# Designing a minibinder for a YbgC/FadM family acyl-CoA thioesterase

The target, a thioesterase from Hyphomicrobiales: MPRQTTKLSNRLIENGHEMEVRVYYEDTDFSGVVYHSNYLKYMERSRTEWLRHLEIFHTDLEKDDSAFAIHRMSLKFGPPAKIDDLLTVRTVLQKLTGARSFLRQEVWRKEGDGSETLLCGADVEVAFINHGGGAKRFPDDLRAKLGG

The starting binder, 86 residues long: MKNEKITIPFYKDEDGNEVAELDYTDKDRGVAMLIINTHNPKENSMELKLSNGPDGDDDDKLPKDSDSLFISLLEILEKEIRKYRQ

Predicted starting complex, target first:
């Protein structure tokens, strides 16, 4: 079905999460090409939505002197995302330690024939921290929700 | 980034990649950052790193707004790269 407006998916998958994002002009330069920084925004929104599906909310963590912070992020960009593209942000848990979460996040474009093209891949190291910024171990219930 | 100066040197490395580096320190957060940006025409890749200190000690303190910080720094860098290439 071409160009009809579609409800954007936002769902858990095995070991992760995926959601759809439509590219708007606010995300692009004058040529309609997405600024690289917007991929990080899409990825952050996806991580937040994944947590929400797991009933983990940033505002609750803040009450408990806790937060997730990005320690390291390594990205590789392929073909550019463009105006009106329908993107899928897919996030998969690779590894979970006592205080760190290691994620693979990918941004795919859905093509007209139903295939997908990889536009950006990222390896993301997320730390669980106190508000002073120091490492904090996951509580047992939080670790169980994340995949433990 | 109201209280800090940002300098973005551009150069080509030994393999021909265009590199822009950003060094940012926020005394209030205790974060020192080294961002290594590599654009390889054959691979079209970019790497972003957040670290506290010159060697990137993994146990150092991190800001809770690290996503916003990464995004903001990349926005600045990407705009400067586009100016440089024009």
């Amino acid at each position: 079905m071409p160009r009809q407006t579609t409800k954007l998916s936002n769902r858990l998958i095995e070991n992760g999460h995926e959601m759809e994002v439509r590219v708007y002009y606010e995300d692009t330069d004058f040529s309609g090409v997405v600024y690289h920084s917007n991929y990080l925004k899409y990825m952050e929104r996806s991580r937040t939505e994944w947590l929400r599906h797991l009933e983990i909310f940033h505002t609750d963590l803040e009450k408990d002197d806790s937060a997730f912070a990005i320690h390291r992020m390594s990205l590789k960009f392929g073909p550019p995302a463009k105006i009106d593209d329908l993107l899928t942000v897919r996030t998969v848990l690779q590894k979970l330690t006592g205080a760190r979460s290691f994620l693979r996040q990918e941004v795919w474009r859905k093509e007209g024939d139903g295939s997908e093209t990889l536009l950006c891949g990222a390896d993301v190291e997320v730390a669980f921290i106190n508000h002073g910024g120091g490492a904090k171990r996951f509580p047992d219930d939080l670790r169980a929700k994340l995949g433990g | 980034m109201k209280n800090e100066k940002i300098t973005i040197p551009f150069y080509k490395d030994e393999d021909g990649n265009e590199v822009a580096e950003l060094d940012y320190t926020d005394k209030d957060r205790g974060v020192a950052m080294l961002i290594i940006n590599t654009h390889n025409p054959k691979e079209n890749s970019m790497e972003l790193k957040l670290s506290n200190g010159p060697d990137g000690d993994d146990d150092d303190k991190l800001p809770k707004d690290s996503d916003s910080l990464f995004i903001s720094l990349l926005e600045i860098l990407e705009k400067e790269i586009r100016k440089y290439r024009q």

The binder's fifth strand lies against target Leu75 and Phe77, and the loop after it meets target Ala69, His71 and Gly133. Its helix covers target His36, Leu40 and Ile70 and forms salt bridges with target Asp29, Lys41 and Arg47.

Every structure and binding outcome here comes from computation, not experiment. Each design is compared with the baseline, the best design so far.

## Asp60→Lys + Pro63→Ser

How is Asp60→Lys + Pro63→Ser predicted to affect complex formation?

It is predicted to favour it strongly, and this design becomes the baseline. Both loop positions only graze the target, before and after, so their contacts do not explain the gain. Elsewhere, binder Ile81 and Arg85 newly reach target His36 and Phe77, respectively.

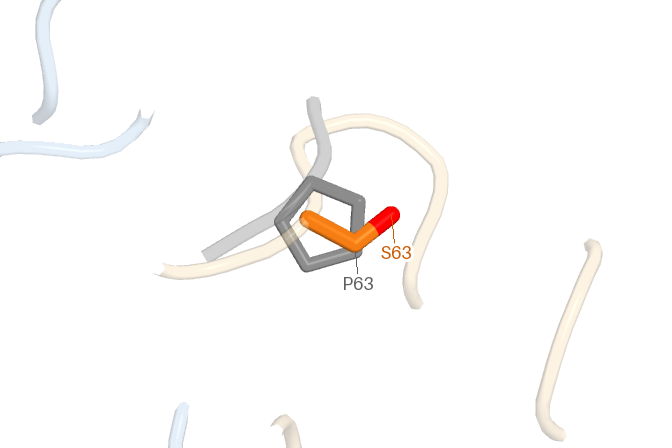
Pro63→Ser, with the old side chain gray and the new one orange; target residues, blue in close-ups, are too distant to appear here. In every panel, a dashed line is a polar contact in that particular model; a bond that most other predictions lack is treated as absent in the text.

## Asn44→Thr + Ser66→Tyr + Leu74→Ile

What is the expected outcome of Asn44→Thr + Ser66→Tyr + Leu74→Ile?

Probably diminished binding, so the baseline stands. Binder Ser66 hydrogen-bonds to the backbone of target Ile70, whereas the bulkier tyrosine bonds to target Arg47 instead. Binder Ile74 adds target His36, Thr44 makes no lasting contact, and Glu75 loses its salt bridge to target Lys41. The helix may sit less well.

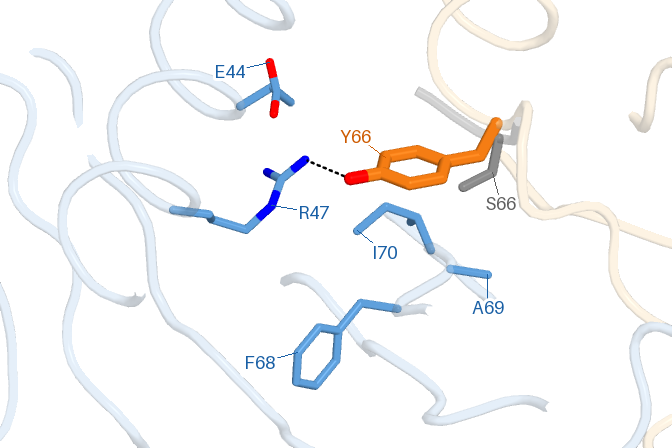
Ser66→Tyr beside target Arg47, Ala69 and Ile70.

## Glu75→Asp + Arg85→Gln

Does Glu75→Asp + Arg85→Gln strengthen the binder's hold?

No, predicted binding stays roughly level, and neither substitution is kept. The shorter binder Asp75 trades the salt bridge with target Lys41 for a hydrogen bond to target Ser37. Binder Gln85 retains arginine's hydrogen bonds to target His36 and Gly78, so little may be lost overall.

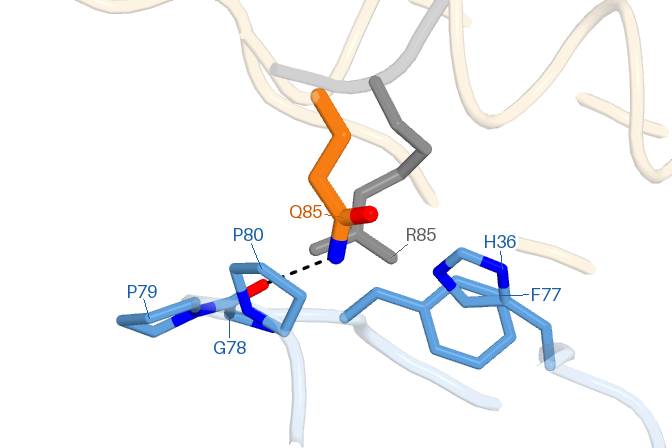
Arg85→Gln near target His36, Phe77, Gly78 and Pro80.

## Asp59→His + Leu62→Ser + Gln86→Ala

Does Asp59→His + Leu62→Ser + Gln86→Ala make the binder stickier?

No, it is predicted to be less sticky and is set aside. Binder Leu62 rests against target His71 and Ile129; serine hydrogen-bonds to the histidine but gives up that packing. Positions 59 and 86 have no stable target contact either way, making lost hydrophobic contact the likeliest cause.

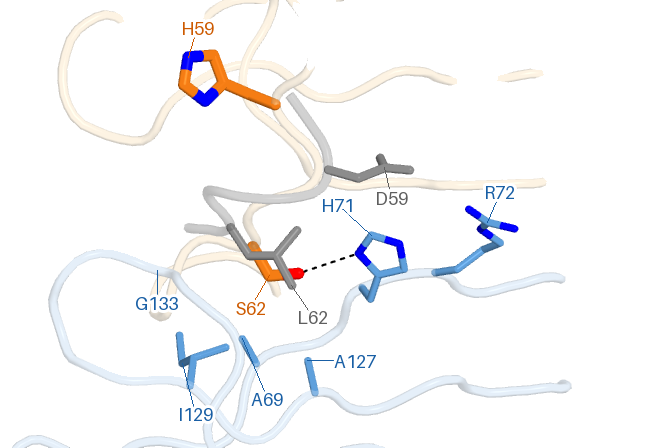
Leu62→Ser and Asp59→His, with target His71, Ile129 and Gly133.

## Lys60→Glu + Lys64→Phe

Would you keep Lys60→Glu + Lys64→Phe or drop it?

Drop it; predicted binding suffers. Binder Lys64 forms a salt bridge with target Glu62, while phenylalanine merely brushes the nearby hydrophobic residues. Position 60 still only skims target Gly133, though its charge is reversed. Either loss of positive charge could matter.

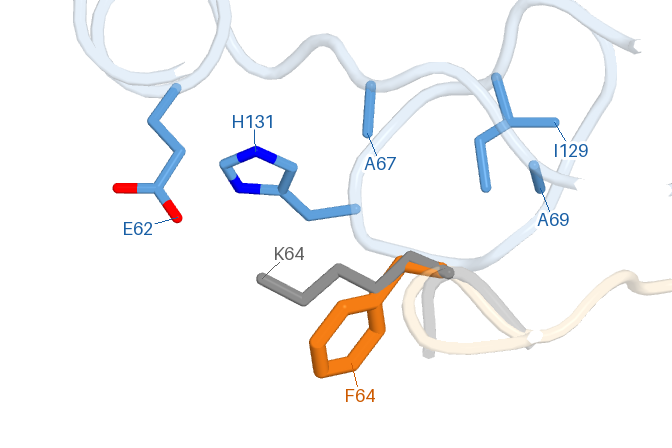
Lys64→Phe near target Glu62, Ala67 and Ile129.

## Asn52→Leu + Asp59→Gly + Arg82→Lys

Which way does binding move with Asn52→Leu + Asp59→Gly + Arg82→Lys?

Downward in the prediction, leaving the baseline in place. Binder Leu52 keeps its backbone pairing with target His71 but lacks asparagine's amide for bonding to the backbone of target Ile70. Binder Lys82 preserves the salt bridge to target Asp29 but loses arginine's contacts with target Val33. Position 59 stays off the interface.

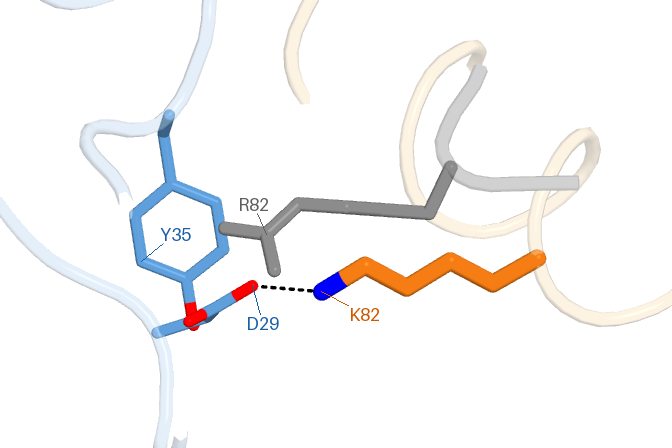
Arg82→Lys by target Asp29 and Tyr35, with the old binder laid onto the new pose.

## Lys64→Arg + Leu74→Phe + Glu75→Pro

How is Lys64→Arg + Leu74→Phe + Glu75→Pro predicted to affect complex formation?

It is predicted to disfavour it strongly, so the baseline holds. Binder Arg64 keeps the salt bridge to target Glu62, and Phe74 extends its packing to target His36 and Phe77. Binder Pro75, however, forfeits the bridge to target Lys41. Since the Asp75 design loses that bridge harmlessly, proline's disruption of the helix is a more plausible culprit.

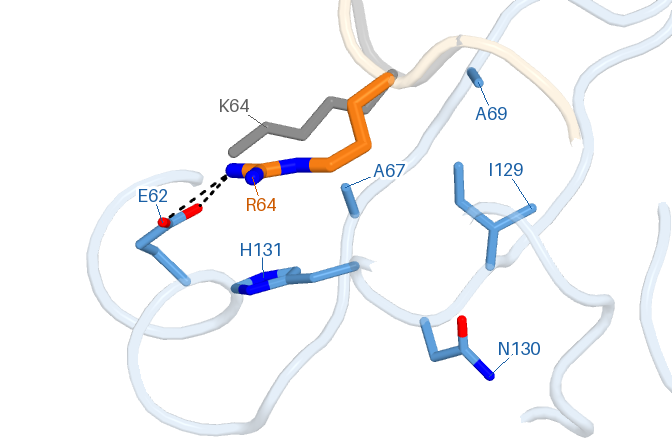
Lys64→Arg near target Glu62, Ile129 and His131.

## Met46→Asp + Leu48→Met + Leu62→Phe

What is the expected outcome of Met46→Asp + Leu48→Met + Leu62→Phe?

Probably much improved binding, and all three enter the baseline. Binder Phe62 keeps leucine's contacts and adds packing against target Ala127 and Gly133. On the strand, binder Asp46 adds target His36 and Met48 adds target Leu75, both with backbone pairing intact. Fuller surface coverage may explain the gain, though no substitution is isolated.

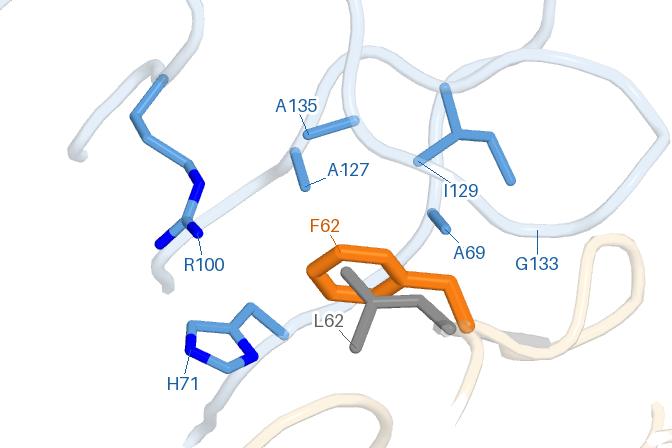
Leu62→Phe among target His71, Ala127, Ile129 and Gly133.

## Glu47→Gln + Arg82→Leu

Does Glu47→Gln + Arg82→Leu tighten the binder's grip?

No, predicted binding stays about where it is, as does the baseline. Binder Gln47 leans on target Lys76 just as glutamate does. Binder Leu82 abandons the salt bridge to target Asp29, suggesting that this bridge contributes little here.

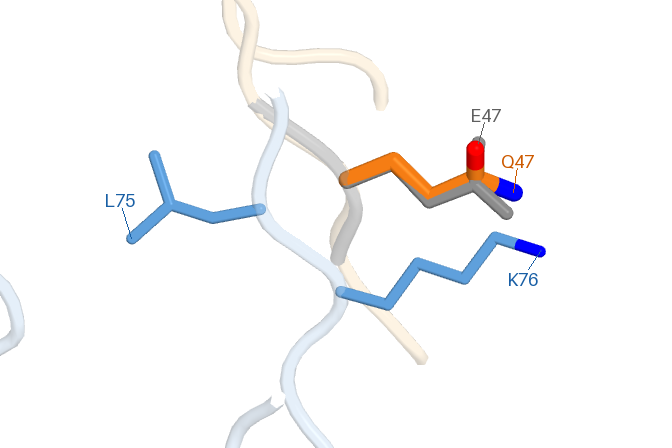
Glu47→Gln beside target Leu75 and Lys76.

## Lys49→Val + Leu50→Asp + Arg82→Asn

Does Lys49→Val + Leu50→Asp + Arg82→Asn make the binder stickier?

No, it is predicted to be far less sticky and is discarded. The complex cannot be modelled reliably, so the new contacts are unknown. In the baseline, binder Lys49 hardly meets the target and Arg82's bridge seems dispensable, but Leu50 pairs with and packs against target Met73. A charge probably suits that hydrophobic spot poorly.

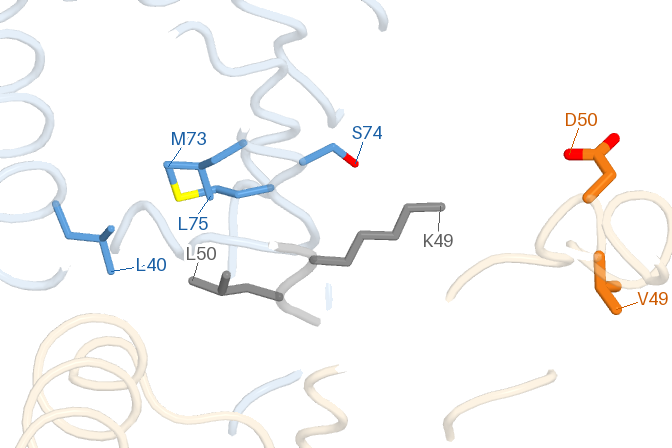
Leu50→Asp and Lys49→Val laid onto the baseline pose, near target Met73, Ser74 and Leu75.

## Glu47→Gly + Lys49→His + Ser51→Ala

Would you keep Glu47→Gly + Lys49→His + Ser51→Ala?

Drop it; predicted binding suffers badly. Binder His49 gains a hydrogen bond to target Ser74 and position 51 remains marginal, but Gly47 loses the packing on target Lys76. Neighbouring binder Asp46 also loses its backbone bond to target Phe77, suggesting that flexible glycine frays the strand.

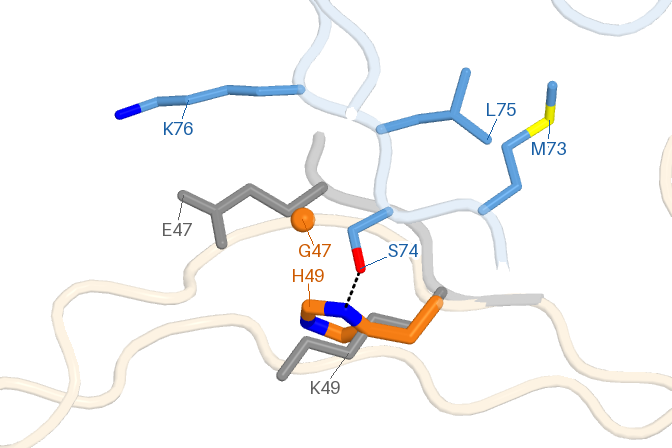
Lys49→His and Glu47→Gly along target Met73 to Lys76.

## Leu50→Glu + Gly53→Ser + Leu74→Gln

Which way does binding move with Leu50→Glu + Gly53→Ser + Leu74→Gln?

Sharply downward in the prediction, with no trustworthy pose, so the baseline stays. Two binder leucines turn polar: Leu50, which covers target Met73, and Leu74, which covers target His36, Ser37 and Leu40. Either loss could be responsible. Binder Gly53 only grazes target His71, although serine might constrain the loop.

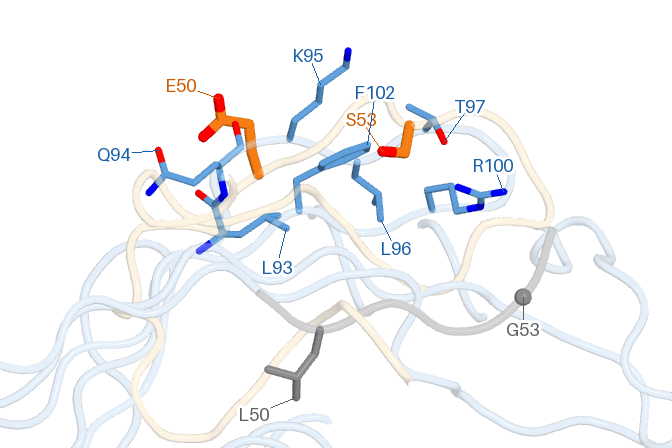
Leu50→Glu and Gly53→Ser laid onto the baseline pose, with target Leu93 to Thr97, Arg100 and Phe102.

## Phe62→Met + Ser66→Tyr + Glu78→Arg

How is Phe62→Met + Ser66→Tyr + Glu78→Arg predicted to affect complex formation?

It is predicted to disfavour it heavily, and nothing carries forward. Binder Met62 retains most of the ring's contacts, but Tyr66 again loses the hydrogen bond to target Ile70. Binder Glu78 hydrogen-bonds to target Ser37 and the backbone of target His36 and Ser37. Arginine, a donor rather than an acceptor, loses these bonds and touches only target Tyr35.

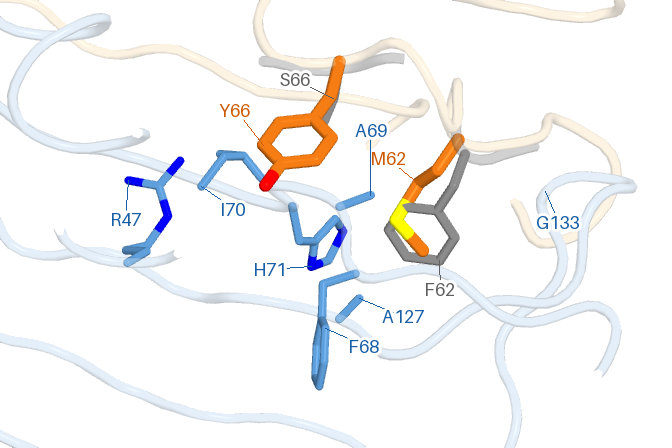
Phe62→Met and Ser66→Tyr, with target Ala69, Ile70, His71 and Ala127.

## Asp46→Asn + Leu50→Gly + Arg82→Asn

What is the expected outcome of Asp46→Asn + Leu50→Gly + Arg82→Asn?

Probably greatly diminished binding, with no dependable pose, so the baseline remains. Binder Asn46 is a mild change beside target His36 and Phe77, and Asn82 cannot form the salt bridge to target Asp29. Binder Gly50 removes the side chain covering target Met73. That glycine, aspartate and glutamate all accompany a lost pose points to a need for hydrophobic bulk here, though none is tested alone.

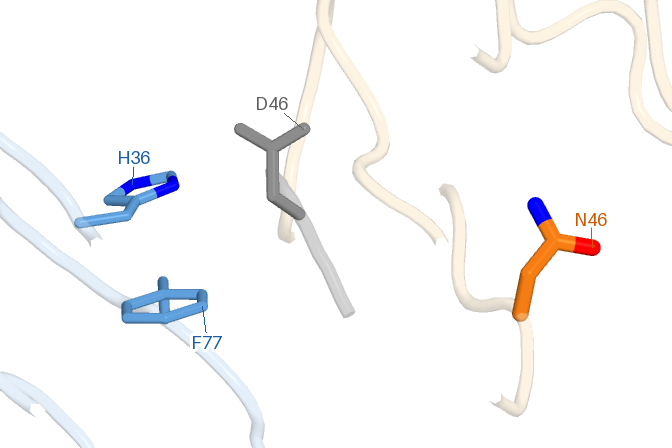
Asp46→Asn laid onto the baseline pose, beside target His36 and Phe77.

## Asn52→Leu + Phe62→Leu

Does Asn52→Leu + Phe62→Leu strengthen the binder's hold?

No, predicted binding weakens and the baseline is retained. Binder Leu52 again gives up the hydrogen bond to target Ile70, and Leu62 no longer packs against target Ala127 or Gly133. Binder Asp55 also loses its salt bridge to target Arg72. Both substitutions may share the blame.

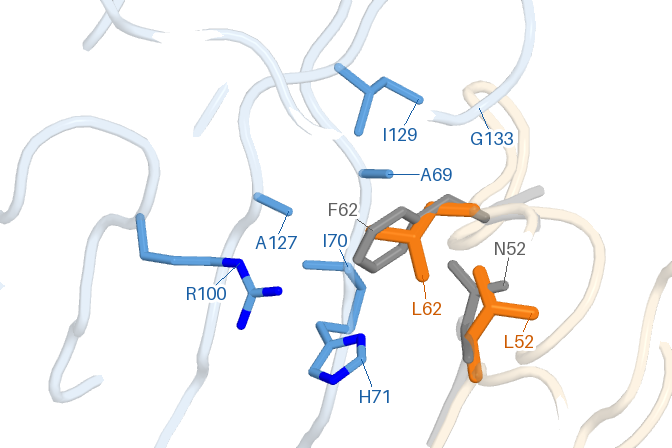
Phe62→Leu and Asn52→Leu near target Ile70, His71, Ala127 and Gly133.

## Pro9→Thr + Ser45→Thr

Does Pro9→Thr + Ser45→Thr make the binder stickier?

No, it is predicted to be about equally sticky, and the baseline is unchanged. Binder position 9 has no lasting target contact, and position 45 only skims target Phe77 with either side chain.

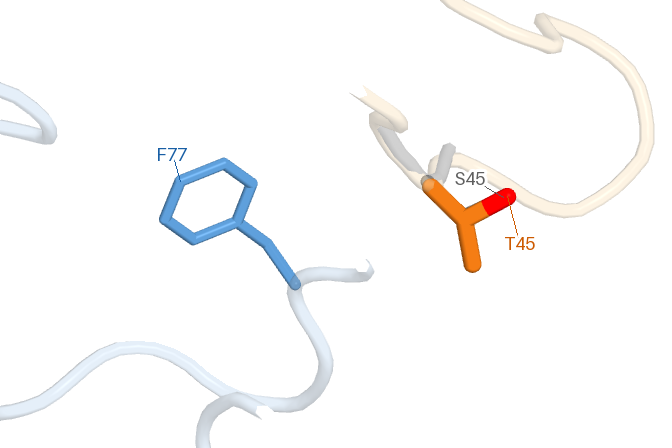
Ser45→Thr beside target Phe77.

## What this target wants from a binder

The best design carries Met46→Asp + Leu48→Met + Asp60→Lys + Leu62→Phe + Pro63→Ser. It has a confidently modelled interface and is predicted to bind far better than the start.

Its sequence: MKNEKITIPFYKDEDGNEVAELDYTDKDRGVAMLIINTHNPKENSDEMKLSNGPDGDDDKKFSKDSDSLFISLLEILEKEIRKYRQ

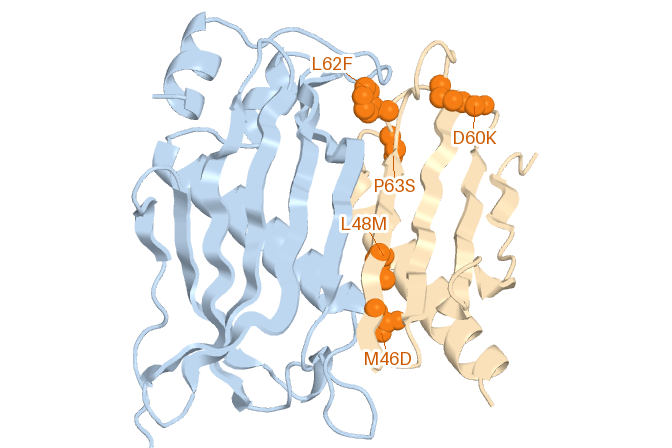
The final complex, with the target pale blue, the binder pale orange and side chains that differ from the start as orange spheres.

The predictions favour a binder strand paired with target His71 to Phe77, carrying hydrophobic side chains at 48 and 50 and an asparagine at 52 that bonds to target Ile70. In the binder's loop, they favour an aromatic ring at 62 against target His71, Ala127 and Ile129, and a positive charge at 64 facing target Glu62. Along its helix, they favour a small hydrogen-bond donor at 66, leucine at 74 against target Leu40, and glutamate at 78 bonding to target His36 and Ser37. The salt bridges from binder positions 75 and 82 look more negotiable.

Because substitutions come in groups, each preference is an inference. On that evidence, the predictions argue against glycine in the binder's pairing strand, proline within its helix, an acid at 50, a small polar residue at 62, tyrosine at 66 and arginine at 78.